# Antibody Fv design against a DUF7344 protein

The target is a DUF7344 domain-containing protein from Halobacteriales.

Target sequence: MAVEHGEGLPGHVVDDLLASPRRRRLLGILRREDRPVCLTELATELAAAGPDGSTEAVSAAERRAVEARLREEDVPKLLATDVVAYDSTLDALSLSGSAAQVEPRLADEP

Starting Fv, numbered sequentially along each chain: VH: QVQLVQSGAEVKKPGASVKVSCKASGYDFTDYVLHWVRQAPGQGLEWMGYIYLEISLIKYNEKFKGKATMTSDTSASTAYMELSSLRSDDTAVYYCARLLDPLGPEIAYWGQGTTVTVSS VL: DIVMTQSPSTLSASVGDRVTITCKASQSIYSQLAWYQQKPGKAPKLLISDASTLQSGVPSRFSGSGSGTEFTLTISSLQPDDFATYFCQQNLNILFTFGQGTKLEIK

Folding the sequences together gives this model.
Amino acid sequence: MAVEHGEGLPGHVVDDLLASPRRRRLLGILRREDRPVCLTELATELAAAGPDGSTEAVSAAERRAVEARLREEDVPKLLATDVVAYDSTLDALSLSGSAAQVEPRLADEP
Amino acid sequence: QVQLVQSGAEVKKPGASVKVSCKASGYDFTDYVLHWVRQAPGQGLEWMGYIYLEISLIKYNEKFKGKATMTSDTSASTAYMELSSLRSDDTAVYYCARLLDPLGPEIAYWGQGTTVTVSS
Amino acid sequence: DIVMTQSPSTLSASVGDRVTITCKASQSIYSQLAWYQQKPGKAPKLLISDASTLQSGVPSRFSGSGSGTEFTLTISSLQPDDFATYFCQQNLNILFTFGQGTKLEIK
Repeated sequence: MAVEHGEGLPGHVVDDLLASPRRRRLLGILRREDRPVCLTELATELAAAGPDGSTEAVSAAERRAVEARLREEDVPKLLATDVVAYDSTLDALSLSGSAAQVEPRLADEP
Repeated sequence: QVQLVQSGAEVKKPGASVKVSCKASGYDFTDYVLHWVRQAPGQGLEWMGYIYLEISLIKYNEKFKGKATMTSDTSASTAYMELSSLRSDDTAVYYCARLLDPLGPEIAYWGQGTTVTVSS
Repeated sequence: DIVMTQSPSTLSASVGDRVTITCKASQSIYSQLAWYQQKPGKAPKLLISDASTLQSGVPSRFSGSGSGTEFTLTISSLQPDDFATYFCQQNLNILFTFGQGTKLEIK
């Protein structure tokens, strides 16, 4: 399945990235903050959006579980597509060049 | 331990094609982007593109679009690079390469390289 | 494309010398730069990540510095094993580009 260089991401890739409510929420946070956001902070906010909905109820174990999923599943995809960039010194993510292809489809996210 | 083992050297005539293989071991083949990089004799490194099976994404450097075709066999943990309509300036060493880790963008694991020589 | 320009193209030096190789980016890449060493007939070896972070097993005589658009690789006291070609590489995005290389030769 070939992708044209310089034309941006194929539609099926954008659809796959945005199929995950967690990825959509993550991208919404990065858009709102408009600066690098560390993975620990992202994981805490994403965990608060879970079934209980309360940030005060987020345990360290819940945060660590979400953070592990981010590092293992979501972030590699977002990096490979150039939707986000990773700053290893800050352990933080920010929106990158391909984000322009996904931001319009995040209208309902935070 | 991560290993990338490439197919052996090839000598081809202009107009032929060649398919270079890269067998991965020591990690989950679909979870990492696999890059292809070439190096013409006495010259620098030139990024050709990558394949990322987890999301069915292949990206080519525009320079090699139409020349190179990247494919894979997931069951064999093997990636392929096919070069078509070979010319003498396609003579190079071709490397497959993988990032150090999923969050670090540095290339750390390199195949041993496959020399492709195109001569009449 | 982010263009990476290395200087010098060739550097002649003697064992014990302090050598410096420079890499310039056509736009800011913050600290997203790697340095590689390559010996003839071998694949490149990662030396330095994030502009200044030494990889495991790399001798401490190697160091990297810089941010933004200008970066340097320094070898404080050149050893016989250090005669090789050195490349910088931007990794701000996954569409990698490499410097042209600097061949470090024995004087």

All structures and binding outcomes here are computed predictions, not measurements.

Trial 1. The starting design, the first template, receives heavy-chain Tyr52Trp and Ile55Glu and light-chain Ile94Leu and Leu95Ile. Tyr52 touches target Lys77 and Ala80, Ile55 touches Lys77, Ile94 touches Ala80, and Leu95 has no steady partner. The variant ranks far lower and is dropped. With no reliable pose, the loss cannot be traced to one swap.

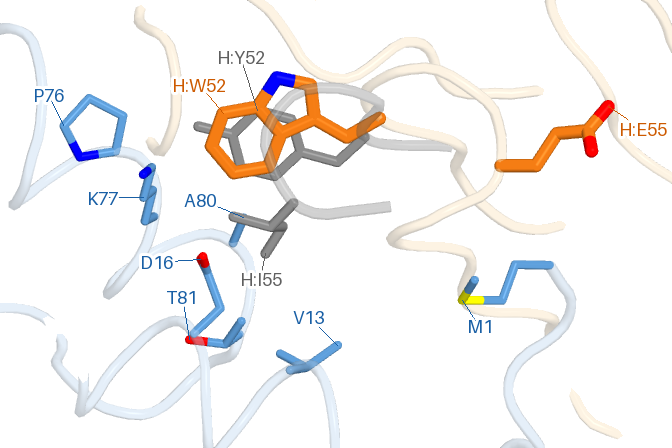
Heavy-chain Tyr52Trp and Ile55Glu are overlaid on the template's pose near target Asp16, Lys77 and Ala80, with old side chains gray, new ones orange and target residues blue. In every panel, a dashed line is a polar contact in that particular model; the discussion ignores those that don't recur across predictions.

Trial 2. Heavy-chain Leu103Ile is paired with light-chain Tyr30Arg. Leu103 rests against target Arg71 and Val75, while Tyr30 makes no lasting contact. The pair ranks higher and becomes the template. Ile103 keeps both partners and adds target Pro76, Leu79 and Tyr86, and Arg30 forms a salt bridge with target Asp87. Fuller hydrophobic packing, the charge pair or both could be responsible.

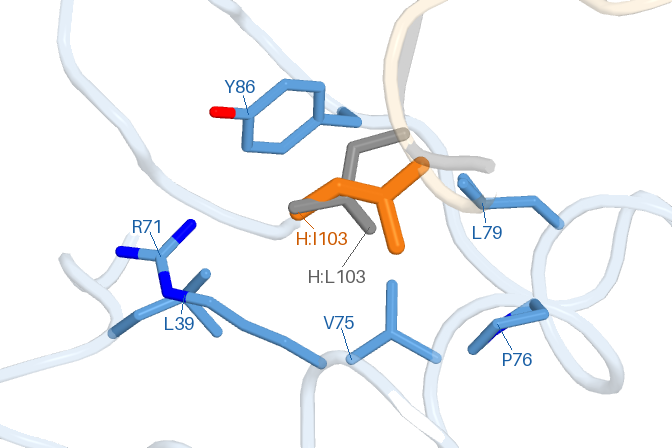
Heavy-chain Leu103Ile is shown among target Arg71, Val75, Pro76, Leu79 and Tyr86.

Trial 3. Heavy-chain Tyr50Gly and light-chain Asp50Gly replace side chains that hydrogen-bond to the target's Ala80 backbone and Ser88, respectively. The result ranks about level, and the template stays. Both bonds disappear, but light-chain Gln32 gains contacts with target Asp87 and the Ser88 backbone, which may compensate.

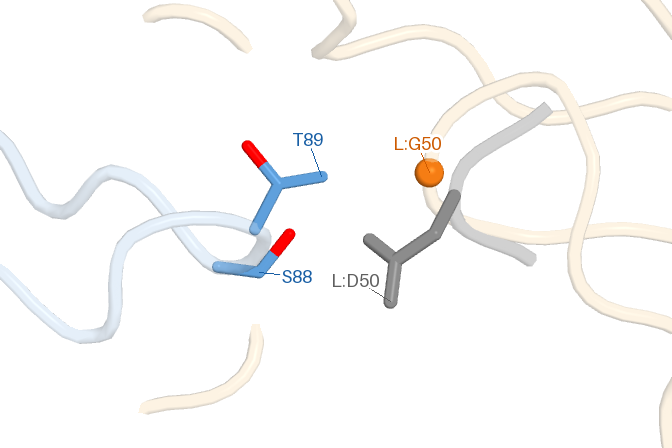
Light-chain Asp50Gly is shown beside target Ser88 and Thr89.

Trial 4. The heavy chain takes Tyr52Phe and Ile58Thr. Tyr52 lies against target Lys77 and Ala80, and Ile58 against target Ala2 and Glu4. The ranking is essentially unchanged, so neither is kept. In a shifted pose, Phe52 holds both contacts and adds target Pro76, while Thr58 disengages. The tyrosine hydroxyl appears dispensable.

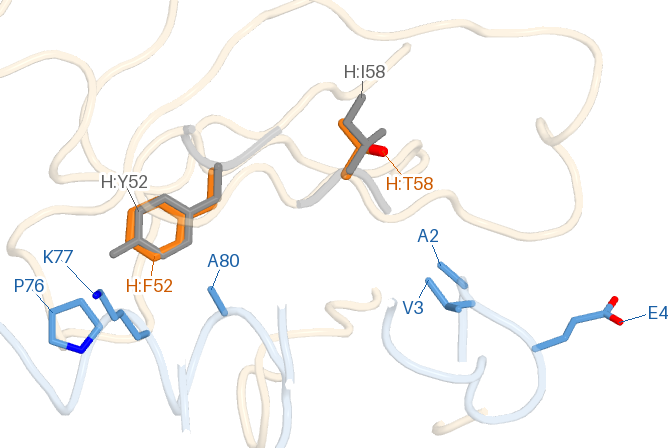
Heavy-chain Tyr52Phe and Ile58Thr appear with target Ala2, Glu4, Pro76, Lys77 and Ala80.

Trial 5. Heavy-chain Tyr52Gln changes the ring on target Lys77 and Ala80, and light-chain Gln32Tyr changes a residue hydrogen-bonded to target Ser88 and the Tyr86 backbone. This ranks far below the template. No dependable pose emerges; losing the ring, losing the bonds or crowding by the new tyrosine could each contribute.

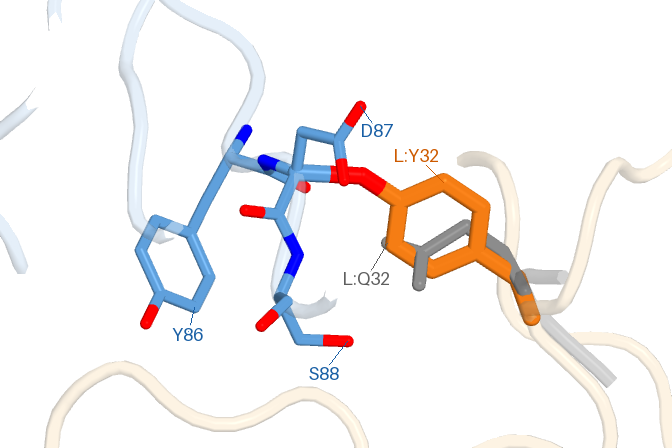
Light-chain Gln32Tyr is shown with target Tyr86, Asp87 and Ser88.

Trial 6. The swaps are heavy-chain Ile103Tyr and light-chain Gln32Leu. Ile103 covers the target patch around Val75 and Leu79, and Gln32 bonds to target Tyr86 and Ser88. The design ranks lower and is set aside. Tyr103 retains only Val75, and Leu32 leans on target Asp87 without either hydrogen bond. The ring may fit the patch poorly, and leucine's side chain cannot bond as an amide does.

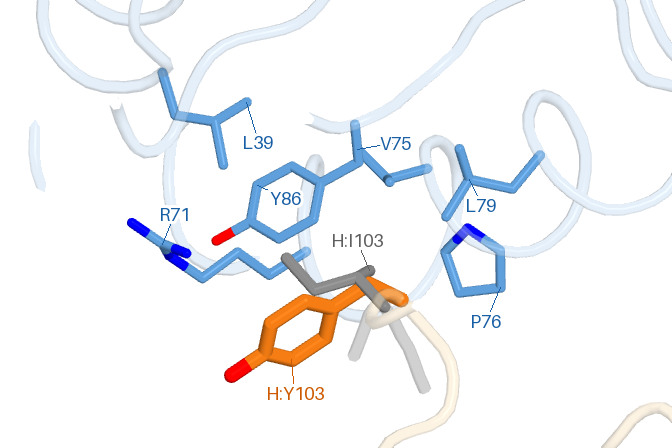
Heavy-chain Ile103Tyr appears with target Arg71, Val75, Pro76, Leu79 and Tyr86.

Trial 7. Heavy-chain Val33Asn comes with heavy-chain Ser56Met. Val33 grazes target Ala80, while Ser56 touches target Ala2 and His12 and bonds to His12 through its backbone. They rank lower than the template. Asn33 still grazes Ala80, but Met56 has no steady contact, suggesting that a long side chain disturbs this part of the loop.

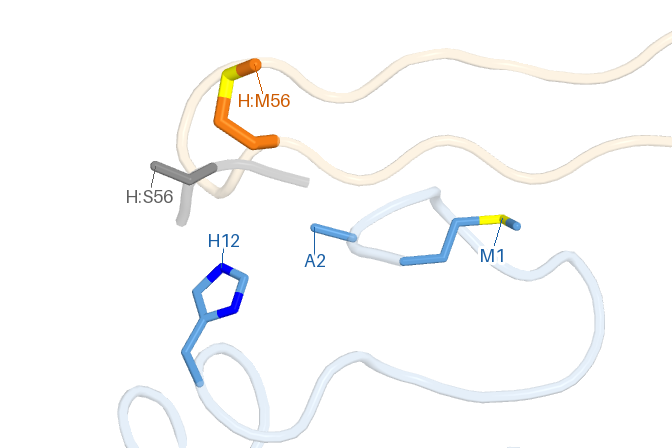
Heavy-chain Ser56Met is shown near target Met1, Ala2 and His12.

Trial 8. The heavy chain receives Ile55Leu and Leu57Tyr. Ile55 touches target Lys77 and makes a backbone hydrogen bond to target His12; Leu57 touches target Val13 and Thr81. This variant ranks higher, and both swaps enter the template. Leu55 additionally reaches target Asp16 and Leu17, and Tyr57 extends to target Leu9 and Pro10. Broader packing probably helps, though the two contributions cannot be separated.

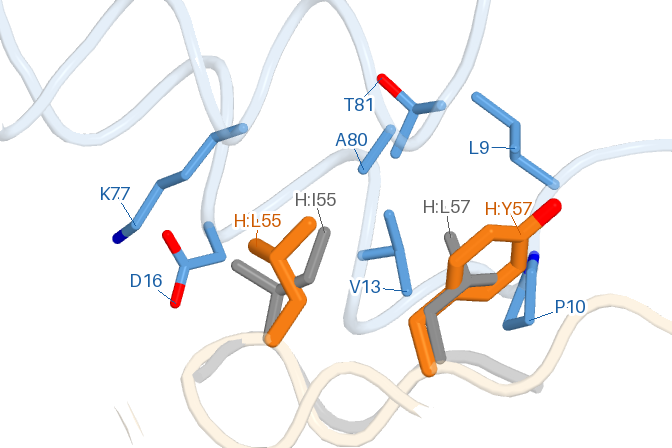
Heavy-chain Ile55Leu and Leu57Tyr appear with target Leu9, Pro10, Val13, Asp16 and Lys77.

Trial 9. Heavy-chain Tyr52Glu, Leu55Gln and Pro102Tyr join light-chain Gln32Met. On the target, Tyr52 now covers Pro76, Lys77 and Ala80, Leu55 meets His12, Asp16, Leu17 and Lys77, Pro102 skims Arg71 and Pro76, and Gln32 bonds to Tyr86 and Ser88. The combination ranks far lower and is discarded. Its pose is uncertain, but making two packing residues polar is a plausible cause.

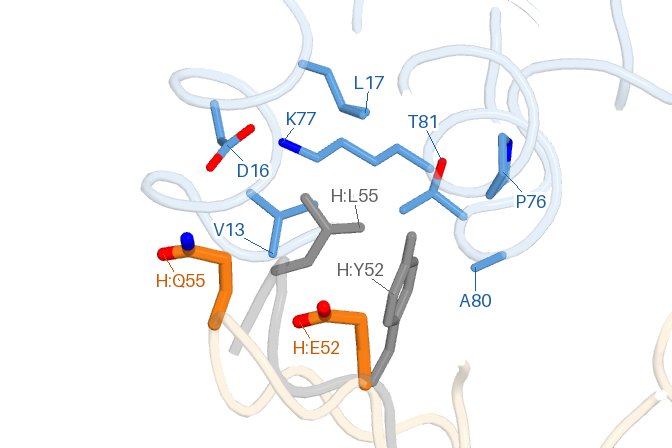
Heavy-chain Tyr52Glu and Leu55Gln are overlaid on the template's pose near target Asp16, Leu17, Lys77 and Ala80.

Trial 10. Heavy-chain Tyr52Asp and Pro102Glu replace the ring over target Pro76, Lys77 and Ala80 and the proline brushing target Arg71 and Pro76. The template stays, as the variant ranks far lower. No trustworthy pose results. Despite the target's nearby positive charges, acids seem unable to stand in for nonpolar packing.

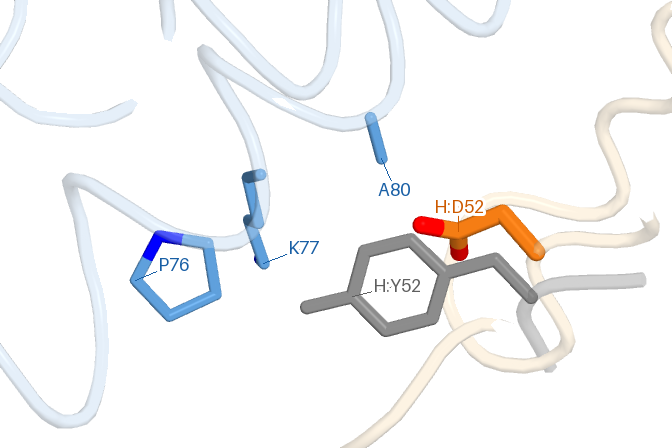
Heavy-chain Tyr52Asp is shown with target Pro76, Lys77 and Ala80.

Trial 11. The heavy-chain swaps are Glu54Gly and Leu55Ile. Both old residues touch target Lys77, and Leu55 also meets target His12, Asp16 and Leu17. The design ranks about even and is not adopted. Gly54 hardly reaches Lys77, while Ile55 loses the His12 bond but adds target Val13 and Thr81. Either branched hydrophobic residue seems to suit position 55.

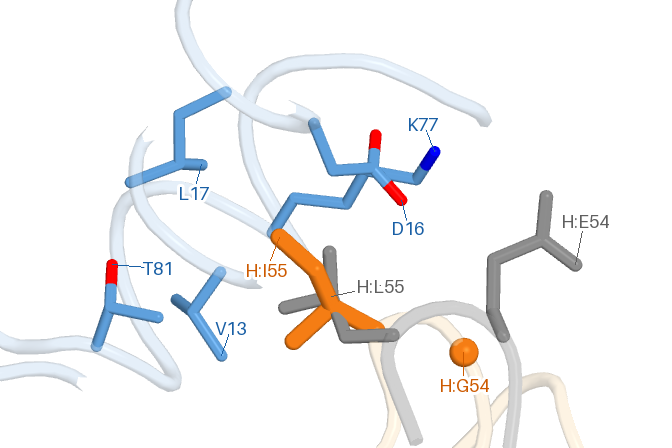
Heavy-chain Glu54Gly and Leu55Ile appear with target Val13, Asp16, Leu17, Lys77 and Thr81.

Trial 12. Heavy-chain Leu55Gln alters the leucine against target Asp16, Leu17 and Lys77, and light-chain Asp50Gln alters a hydrogen-bond partner of target Ser88. Together they rank far below the template. Gln50 still bonds to Ser88. Gln55 bonds to Asp16 but loses its packing, and heavy-chain Glu54 and Ser56 lose contacts too. A new hydrogen bond probably cannot repay the lost hydrophobic fit.

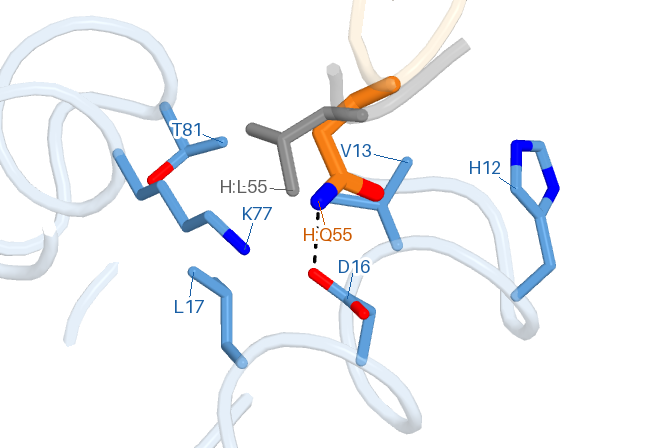
Heavy-chain Leu55Gln is shown among target His12, Asp16, Leu17 and Lys77.

Trial 13. Heavy-chain Val33Tyr, Leu55Thr and Pro102Ile accompany light-chain Ser31Asn. Leu55 sits against target Asp16, Leu17 and Lys77. The others only brush the target: Val33 at Ala80, Pro102 at Arg71 and Pro76, and Ser31 at Thr89. The set ranks far lower and is dropped. Without a credible pose, contacts cannot explain why.

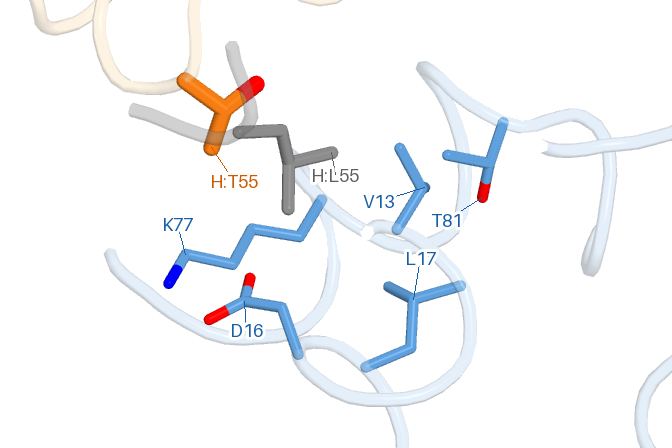
Heavy-chain Leu55Thr appears with target Val13, Asp16, Leu17 and Lys77.

Trial 14. Heavy-chain Glu54Trp and Leu55Asp change two neighbors of target Lys77, with Leu55 also touching target Asp16 and Leu17. The result ranks far lower, leaving the template in place. The pose shifts, Trp54 makes only glancing contact, and Asp55 lies close to Asp16. Charge repulsion likely compounds the loss of packing.

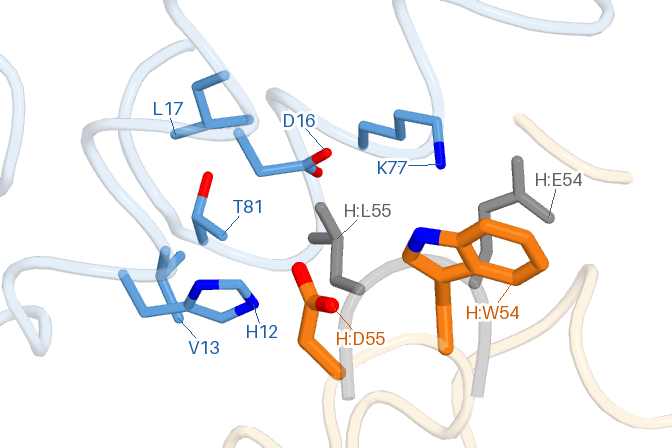
Heavy-chain Glu54Trp and Leu55Asp are shown with target His12, Asp16, Leu17 and Lys77.

Trial 15. The heavy chain takes Tyr52Val and Glu54Leu. Tyr52 spans target Pro76, Lys77 and Ala80, and Glu54 touches Lys77. This pair ranks lower and is not kept. Leu54 preserves its contact, but Val52 reaches only Ala80, so valine is probably too short to replace the ring.

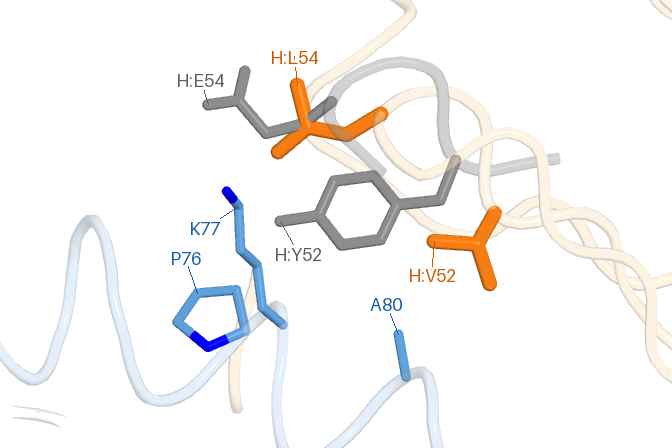
Heavy-chain Tyr52Val and Glu54Leu appear beside target Pro76, Lys77 and Ala80.

Trial 16. Heavy-chain Asp31Lys, Tyr52Phe and Leu100Gln are combined with light-chain Ile94Leu. Tyr52 covers target Pro76, Lys77 and Ala80, Ile94 touches Ala80, and Asp31 and Leu100 have no steady partners. The variant ranks higher and becomes the template. Phe52 keeps the ring's contacts, Lys31 and Gln100 remain unengaged, and Leu94 only grazes target Leu79 and Ala80. Heavy-chain Tyr57 gains Ala80, but the contacts do not clearly explain the improvement.

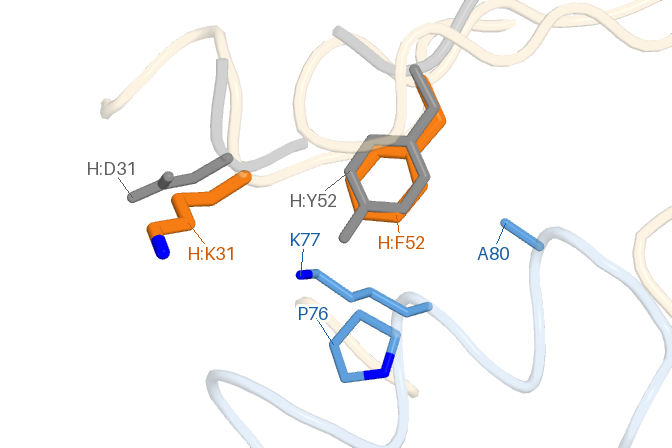
Heavy-chain Tyr52Phe and Asp31Lys are shown with target Pro76, Lys77 and Ala80.

The best design is that of trial 16, which also carries the swaps of trials 2 and 8. It ranks far higher than the start, and its interface is predicted with confidence.

Final Fv: VH: QVQLVQSGAEVKKPGASVKVSCKASGYDFTKYVLHWVRQAPGQGLEWMGYIFLELSYIKYNEKFKGKATMTSDTSASTAYMELSSLRSDDTAVYYCARLQDPIGPEIAYWGQGTTVTVSS VL: DIVMTQSPSTLSASVGDRVTITCKASQSIRSQLAWYQQKPGKAPKLLISDASTLQSGVPSRFSGSGSGTEFTLTISSLQPDDFATYFCQQNLNLLFTFGQGTKLEIK

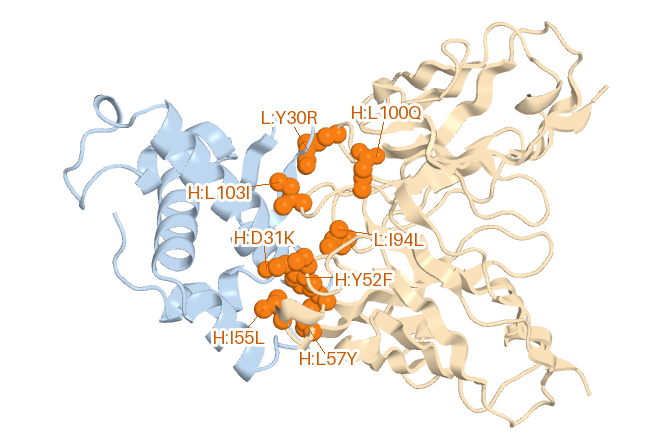
The final complex shows the target in pale blue and the binder in pale orange, with side chains that differ from the start as orange spheres.

The predictions favor a largely hydrophobic heavy-chain surface against the target's helices, although every swap was tested alongside others. Heavy-chain position 52 suits phenylalanine or tyrosine over target Pro76, Lys77 and Ala80, and position 55 suits leucine or isoleucine beside target Asp16 and Lys77. Heavy-chain Ser56 stays small and bonds to target His12, Tyr57 spreads across target Leu9, Pro10 and Val13, and Ile103 fits the patch around target Val75 and Leu79.

On the light chain, the predictions favor polar partners for target Tyr86, Asp87 and Ser88: Arg30 for the salt bridge and Gln32 for hydrogen bonds. Heavy-chain position 54 and position 50 of either chain appear more forgiving. The heavy-chain choices to avoid are polar or acidic replacements at 52 and 55, even with target Lys77 nearby, a short side chain at 52, and added bulk at 56 or 103.